# Shaping a nanobody against a redoxin domain-containing protein

A tyrosine on a β-strand of the target, a redoxin domain-containing protein from Lacibacter, offers a binder both an aromatic ring to lean on and a backbone to pair with. Nearby runs a loop bearing isoleucine, proline and leucine side chains.

Target sequence: MRNILFTVVLFLAAFNIQAQTKADTIPAHLQNLRLPDFKLLLTDSSTSFYTEQLSKKKTTVLMSFSPDCDHCKNQTKELIENIQKLKSVQIVMATTYPFEMMKQFYIDYQISTYKNIIMGRDVLYFFPKYYRNHYLPLITIYNKNGELIHYFDGGVPTAKLIELATK

Starting nanobody sequence: QVQLQESGGGLVQSGGSLRLSCAASRNDSRIIAMGWYRQAPGNQRELVASISGNGSTNYVDSVKGRFTISRDIAENTVYLQMNSLNPEDTAVYYCKGLILLGRELDQYWGKGTQVTVSS

The two are predicted to dock like this:
Amino acid sequence: MRNILFTVVLFLAAFNIQAQTKADTIPAHLQNLRLPDFKLLLTDSSTSFYTEQLSKKKTTVLMSFSPDCDHCKNQTKELIENIQKLKSVQIVMATTYPFEMMKQFYIDYQISTYKNIIMGRDVLYFFPKYYRNHYLPLITIYNKNGELIHYFDGGVPTAKLIELATK
Amino acid sequence: QVQLQESGGGLVQSGGSLRLSCAASRNDSRIIAMGWYRQAPGNQRELVASISGNGSTNYVDSVKGRFTISRDIAENTVYLQMNSLNPEDTAVYYCKGLILLGRELDQYWGKGTQVTVSS
């Protein structure tokens, strides 16, 4: 009888711990709100771009995308059509897709003509591992202090993006 | 969408204590990080204390040792315990939360609660 009662108490304690842990925790990918350290391979296939090269005086918009994603294409088109309203913002566009697909996208949207847009390949799959997004594009906004202030898994209307990023 | 509501303000004698609470209106939202701000008449709104996603806290020098920010994740509520209050602490206190709702993380302000410390 004592062993059965002890087993039941431990079982109930285990259930309570599991329930509290699930209800009482902040999602792991949101515990660190700092702009992460990342490395992108640029369109020349040889130059790397690193987080520390970003201005510490500008709001940062990170956009995870794929070149064949319709929502990503629409987001990019609207971003470019409104790029003058975002000149104070530094924009990083990252894809895990093959380099040649990224390069074609870069040419198609004339990304080279926009000084505040950096596009590169996320060779190490850092962004999907770090953010654990379910949809594309993933858009994150970091303030001038490098702190995450907005996060959109599946894109955001460009008017709202401009409003949030240029305040 | 999400509303933050402060409570626990009021009138207190110098040397007294108050406990402020900030809660989100939606049970399907989650407070990821929170800051308490205050604004005295004629002044700009200033940060007082903050709690980050990992539970780390920060305080401005004028409140260190007197104020304590804490979070109850299960109740989706953040508190500010204010001890040893003095008249210079008189202000409207606001919470500002980084709130996860569905697929979006966004910032929301509370509507404010008055704290008045009489001499």

Residues are numbered sequentially along each chain, without an antibody numbering scheme. The nanobody's CDR3 lies along the target strand from Ile149 to Asp153, which includes that tyrosine, Tyr151. CDR1, CDR2 and the framework meet the target loop between Asp24 and Leu33. Every structure and outcome here is computed, and no binding has been measured. Each candidate is made from, and compared with, the best design so far, called the reference.

1. The swap I32L alters a CDR1 isoleucine that rests against target Ile26 and Leu30. It is predicted to impair binding severely, and the starting design remains the reference. The candidate has no reliable placement on the target, so its contacts cannot be read. Since leucine differs from isoleucine only in where it branches, this position may depend on shape as well as hydrophobicity.

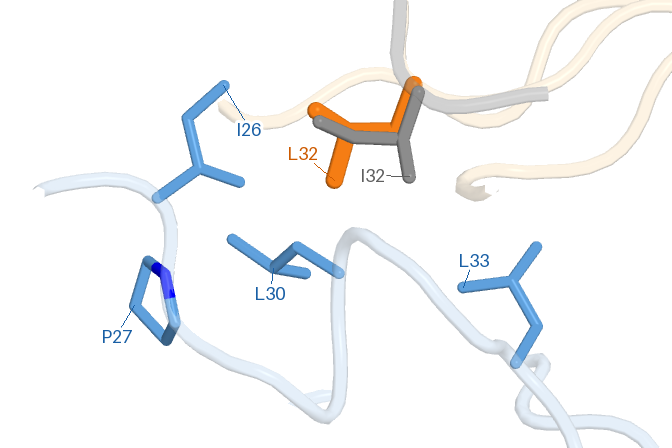
The I32L swap, with the old side chain in gray, the new one in orange, and target Ile26, Pro27, Leu30 and Leu33 in blue. Dashes in these pictures mark polar contacts in a single prediction; the text follows the consensus of the predictions, so the two can differ.

2. In CDR3, E104N replaces a glutamate that touches target Phe152 and forms a salt bridge with target Lys160. Predicted binding is essentially unchanged, and the swap is not kept. Asn104 still touches Phe152 and trades the salt bridge for a hydrogen bond to the backbone of target Asp153, while binder Arg103 loses its backbone pairing with that residue. The gains and losses may simply cancel.

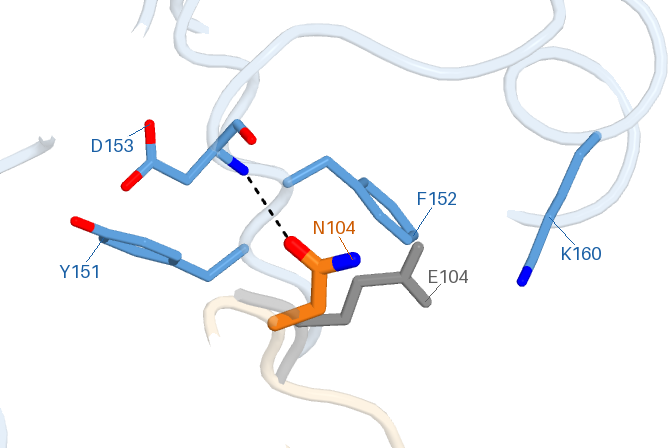
The E104N swap beside target Phe152, Asp153 and Lys160.

3. Binder Gln107 lies against target Ile149, and Q107P turns it into proline. This is predicted to improve binding, so the candidate becomes the reference. Pro107 sits against target His150 instead, and binder Asp106 also settles against that histidine while giving up its salt bridge to target Lys160. Proline restricts the backbone and may hold this end of CDR3 in a shape that suits the strand.

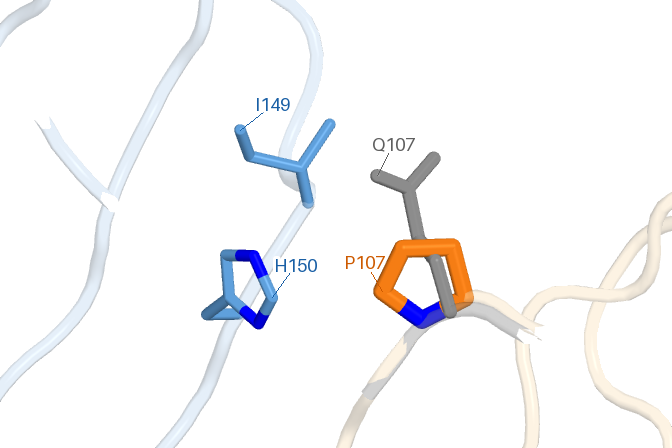
The Q107P swap with target Ile149 and His150.

4. This candidate combines L98F, R103Y and D106E in CDR3. In the reference, Leu98 touches target Leu33 and Ile149, Arg103 meets target Tyr135 and pairs with the Asp153 backbone, and Asp106 hydrogen-bonds to target His150. Together the swaps are predicted to impair binding greatly, and all are dropped. No dependable complex emerges. The added bulk may crowd the interface, but no one swap can be blamed.

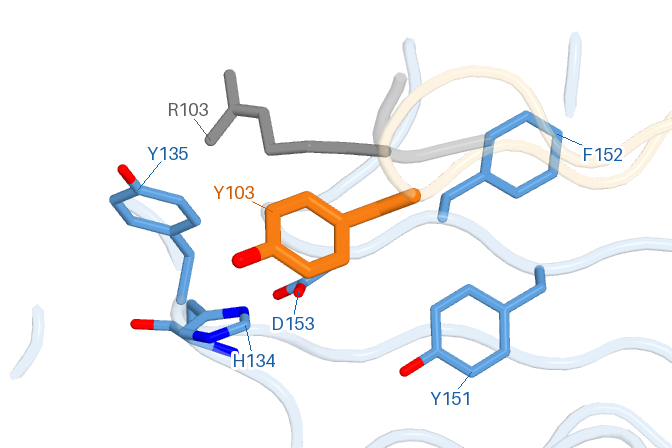
The R103Y swap, laid onto the reference pose, near target His134, Tyr135 and Asp153.

5. The swaps R30L, N54D and D106N reach into all three CDRs. Binder Arg30 touches target Pro27, Asn54 pairs backbone to backbone with target Gln31, and Asp106 lies against target His150 and hydrogen-bonds to it. The set is predicted to improve binding, and all three are carried forward. Binder Leu30 now covers target Ile26 as well as Pro27, while Asp54 and Asn106 preserve the earlier hydrogen bonds. Some packing on target His150 and Asp153 is lost. Leucine plausibly suits the nonpolar patch on the loop, although its share of the gain is not isolated.

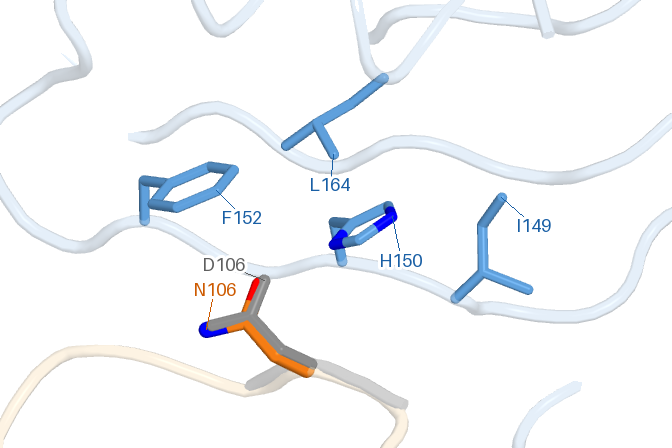
The D106N swap among target Ile149, His150, Phe152 and Leu164.

6. With L100W, tryptophan replaces a CDR3 leucine that contacts target Leu30. The larger residue is predicted to improve binding and joins the reference. Trp100 keeps that contact and also reaches target Tyr151. Nearby, binder Arg103 gains a hydrogen bond to the backbone of target Asp153, and binder Asn106 closes against target His150 and Phe152. The broad indole ring probably helps by spanning the target's loop and strand.

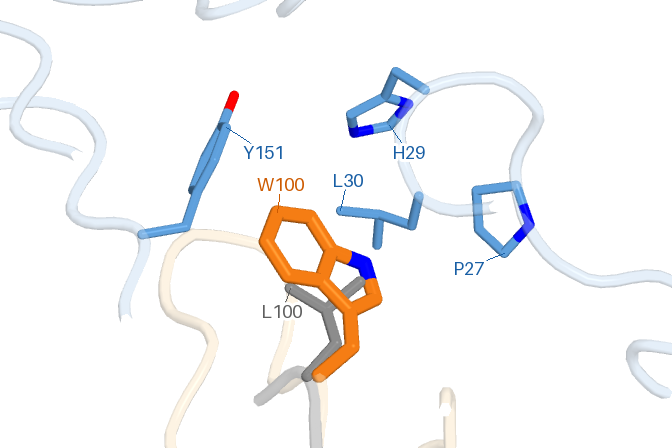
The L100W swap with target Pro27, His29, Leu30 and Tyr151.

7. Binder Leu105 nestles against target Leu148 and Tyr151 and pairs with the Tyr151 backbone, and L105F gives it an aromatic ring. The swap is predicted to impair binding sharply and is discarded. Phe105 retains those contacts and adds target Leu33, Ile149 and His150, but binder Leu98 loses its hold on Leu33 and Ile149. The ring appears to take space that its neighbor already fills, so a residue can touch more of the target at the expense of the whole interface.

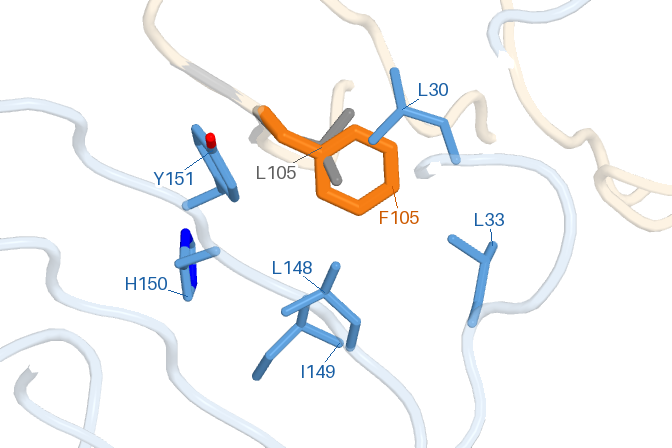
The L105F swap amid target Leu33, Leu148, Ile149, His150 and Tyr151.

8. The swaps L30R, W100L and P107Q restore three starting residues. In the reference, binder Leu30 covers target Ile26 and Pro27, Trp100 spans target Leu30 and Tyr151, and Pro107 meets target His150. Reversing them is predicted to impair binding heavily, so the reference stands. Arg30 bonds to the backbone of target Thr25 but leaves Pro27, Leu100 reaches only Tyr151, and Gln107 returns to target Ile149. Binder Glu104 regains its salt bridge with target Lys160, which suggests that these polar contacts do not repay the lost packing.

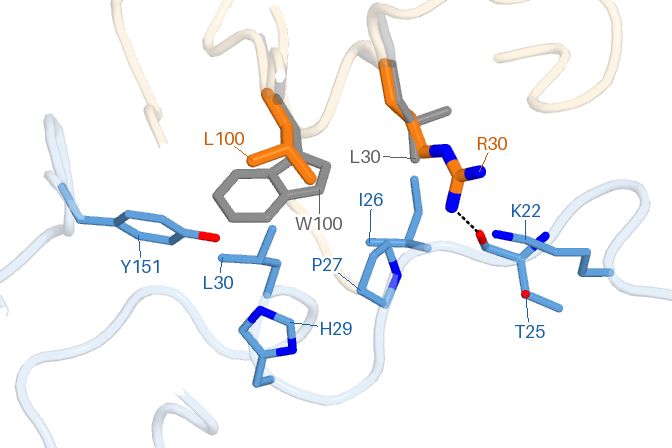
The L30R and W100L swaps with target Thr25, Ile26, Pro27, Leu30 and Tyr151.

9. Next, S52A and G53V in CDR2 accompany R103A in CDR3. Ser52 and Gly53 only graze the target loop around Gln31 and Leu33, while Arg103 lies on target Tyr135 and bonds to the Asp153 backbone. The combination is predicted to impair binding strongly and is set aside. Val53 presses on target Ile26, Gln31 and Leu33, but binder Asp54 loses its backbone bond to Gln31, and CDR1 loses some contact with Ile26 and Pro27. Ala52 makes no lasting contact, and Ala103 keeps only the backbone pairing. Crowding at position 53, removal of the arginine, or both could be responsible.

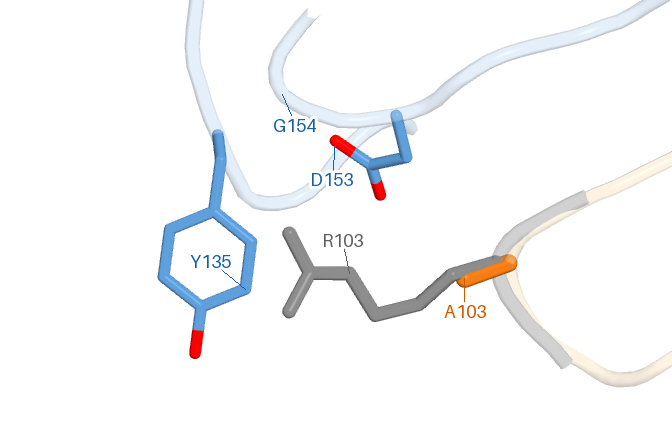
The R103A swap beside target Tyr135, Asp153 and Gly154.

10. On its own, G53Y puts a tyrosine where binder Gly53 skims target Ile26, Leu30, Gln31 and Leu33. It is predicted to impair binding by a wide margin, and glycine stays. Tyr53 contacts Ile26, but binder Ile32 parts from that residue, binder Leu30 leaves target Pro27, and the backbone bond from binder Asp54 to Gln31 disappears. The same losses accompany valine in candidate 9, suggesting that a side chain here wedges the surfaces apart.

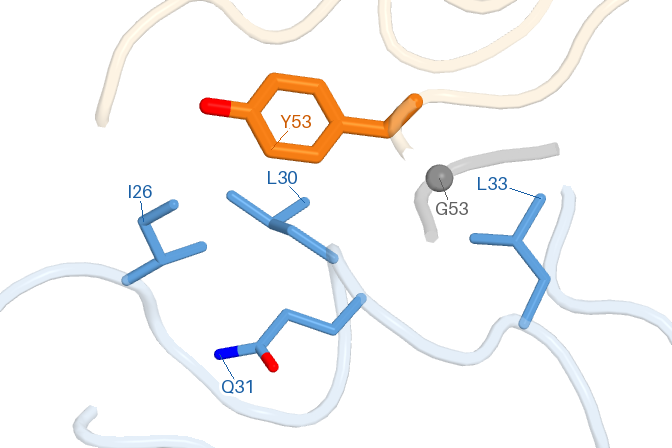
The G53Y swap facing target Ile26, Leu30, Gln31 and Leu33.

11. Binder Asn106 hydrogen-bonds to target His150 and lies against both it and Phe152, and N106F exchanges its amide for a phenyl ring. The exchange is predicted to impair binding and is not adopted. Phe106 touches the same residues and extends to target Lys160 and Leu164, but it cannot make the hydrogen bond. A polar partner for His150 seems to be worth more than the extra surface.

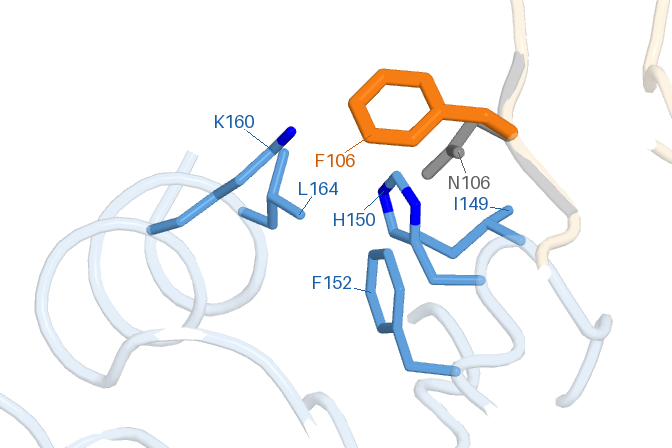
The N106F swap with target His150, Phe152, Lys160 and Leu164.

12. The swap L105W returns to the CDR3 leucine that sits against target Leu148 and Tyr151. Tryptophan here is predicted to impair binding drastically, so leucine is retained. The nanobody's position becomes too uncertain to assign contacts. Taken with the phenylalanine result, this suggests that the space cannot accept a large, rigid ring.

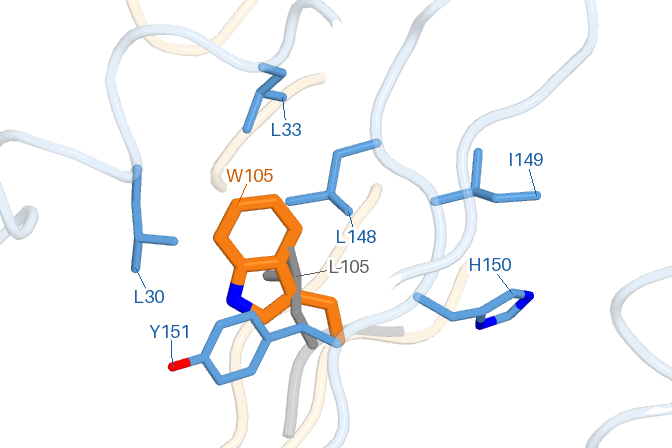
The L105W swap among target Leu30, Leu33, Leu148 and Tyr151.

13. Polar residues enter through L30N, G53N and L98R. Binder Leu30 covers target Ile26 and Pro27, Gly53 lies close to the same loop, and Leu98 touches target Leu33 and Ile149. This trio is predicted to impair binding severely and goes no further. No trustworthy arrangement of the two proteins is found. Polar groups on nonpolar patches and a side chain at position 53 are both plausible costs, but their effects cannot be separated.

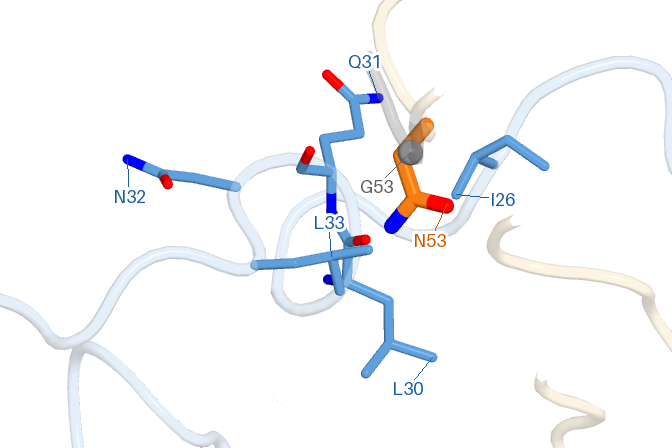
The G53N swap, laid onto the reference pose, with target Ile26, Leu30, Gln31 and Leu33.

14. Another candidate joins L30P, L105F and N106R. The outgoing binder residues contact target Ile26 and Pro27, Leu148 and Tyr151, and His150 and Phe152, respectively. The swaps are predicted to impair binding greatly, leaving the reference in place. The complex is too poorly defined to interpret. L105F is damaging alone and may be enough to explain the result, so little can be concluded about the proline or the arginine.

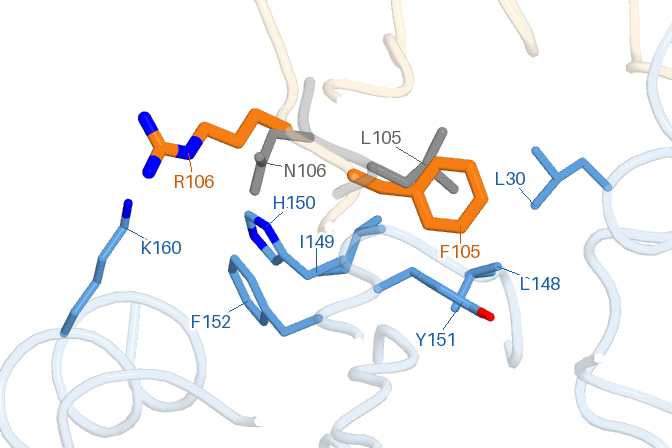
The L105F and N106R swaps, laid onto the reference pose, along target Leu148 to Phe152.

15. In CDR2, S52I enlarges a serine that only brushes target Gln31 and Leu33. The change is predicted to impair binding, and serine remains. Ile52 gains contact with target Asn32 and Leu33, but binder Leu30, Ile32 and Ile73 lose touch with target Pro27, Leu33 and Asp24, respectively. The branched side chain probably shifts how the target loop sits on the nanobody.

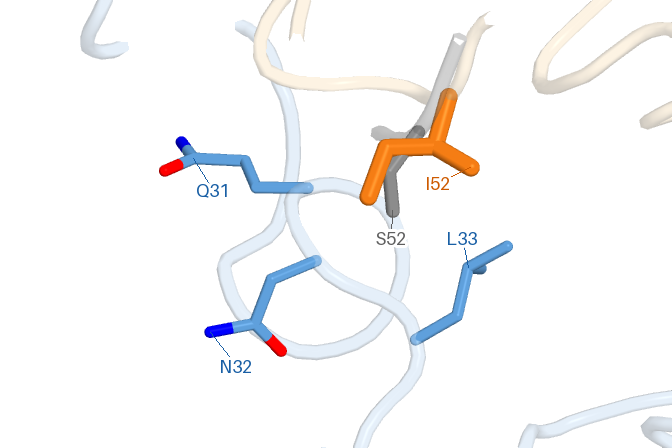
The S52I swap next to target Gln31, Asn32 and Leu33.

16. Aromatic rings arrive together in I31F, S52W and L98F. Binder Ile31 has only glancing contact with target Ile26, as Ser52 does with target Gln31 and Leu33, whereas Leu98 rests on target Leu33 and Ile149. The set is predicted to impair binding heavily and is rejected. With no credible bound structure, contacts cannot explain the loss, though excess bulk is a reasonable guess.

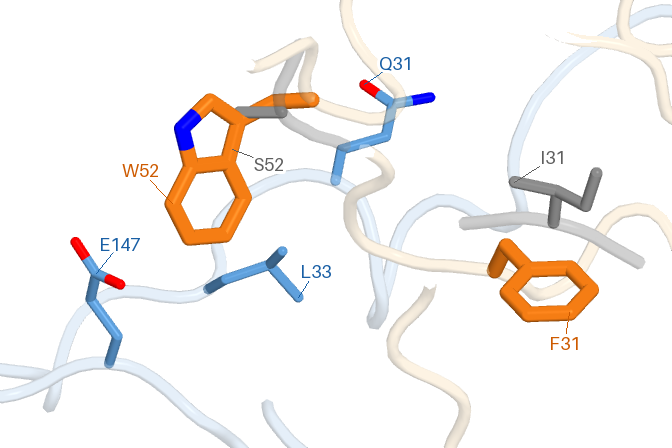
The S52W and I31F swaps, laid onto the reference pose, with target Gln31, Leu33 and Glu147.

17. The swaps G53E, R103Y and N106G replace the binder's glycine beside the target loop, its arginine on target Tyr135 and its asparagine bonded to target His150. They are predicted to impair binding sharply, and none is kept. Glu53 meets target Gln31, Asn32 and Leu33 and bonds to the Leu33 backbone, but binder Asp54 comes away from Gln31. Tyr103 retains only the backbone pairing with target Asp153, and Gly106 scarcely reaches His150. Each swap may contribute, and the disruption at Asp54 echoes candidates 9 and 10.

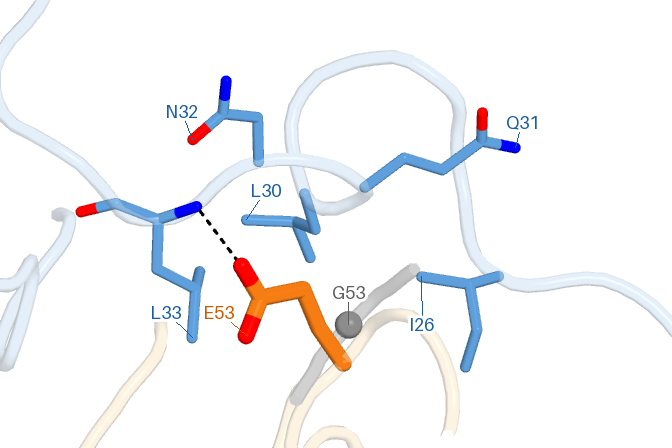
The G53E swap with target Ile26, Gln31, Asn32 and Leu33.

18. With L105M, methionine takes the place of the binder leucine lying against target Leu148 and Tyr151. Binding is predicted to stay about the same, so the reference keeps leucine. Met105 preserves those contacts and the backbone pairing with Tyr151, and it also reaches target Leu30. Its flexible chain apparently fits where rings do not, without dislodging binder Leu98.

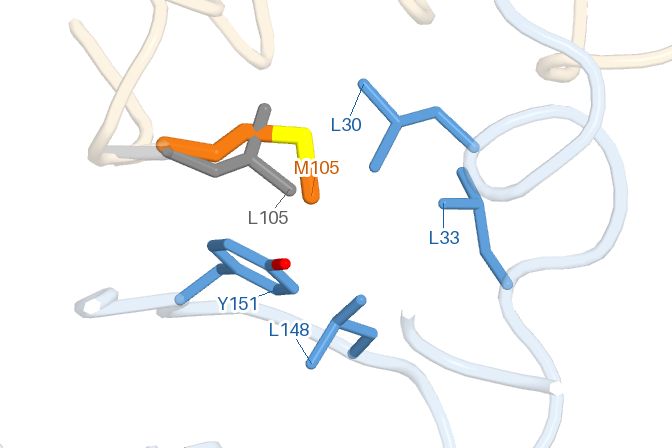
The L105M swap amid target Leu30, Leu33, Leu148 and Tyr151.

The best design overall is candidate 6, which carries R30L, N54D, L100W, D106N and Q107P. Together these swaps are predicted to improve binding greatly over the starting nanobody, and the interface is modelled with confidence.

Final sequence: QVQLQESGGGLVQSGGSLRLSCAASRNDSLIIAMGWYRQAPGNQRELVASISGDGSTNYVDSVKGRFTISRDIAENTVYLQMNSLNPEDTAVYYCKGLIWLGRELNPYWGKGTQVTVSS

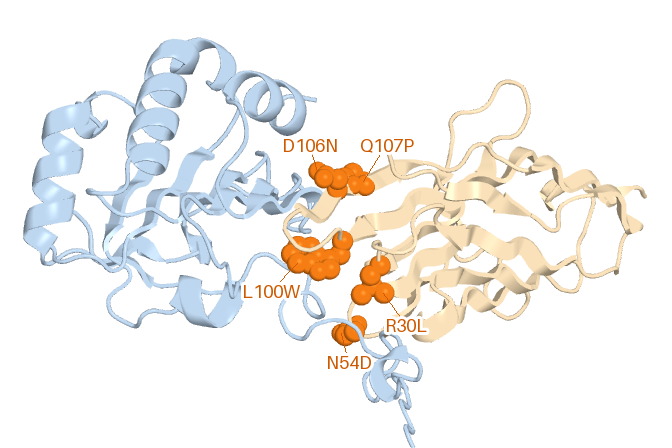
The whole final complex, with the target in pale blue, the binder in pale orange and the side chains that differ from the start as orange spheres.

Against this target, the predictions favor a CDR3 that pairs with the strand, through the backbones of binder positions 103 and 105, and fills the nonpolar surface between strand and loop. On the binder, that means tryptophan at 100 to span target Leu30 and Tyr151, leucine or methionine at 105, a small hydrogen-bonding residue such as asparagine at 106, and proline at 107. Binder Leu98 and Arg103 also carry contacts, although neither is varied alone, and position 104 accepts glutamate or asparagine.

Along the target loop, the predictions favor binder Ile32, a small residue at 52 and glycine at 53, which appears to let the Asp54 backbone pair with target Gln31. Leucine at binder position 30 probably helps, joining framework Arg71 and Ile73 around target Ile26. The changes to avoid are aromatic rings at 105 and 106, added bulk at 52 and 53, and altered branching at 32. Salt bridges to target Lys160 appear dispensable, and new contacts are a poor trade when they push neighboring binder residues off the target's nonpolar surface.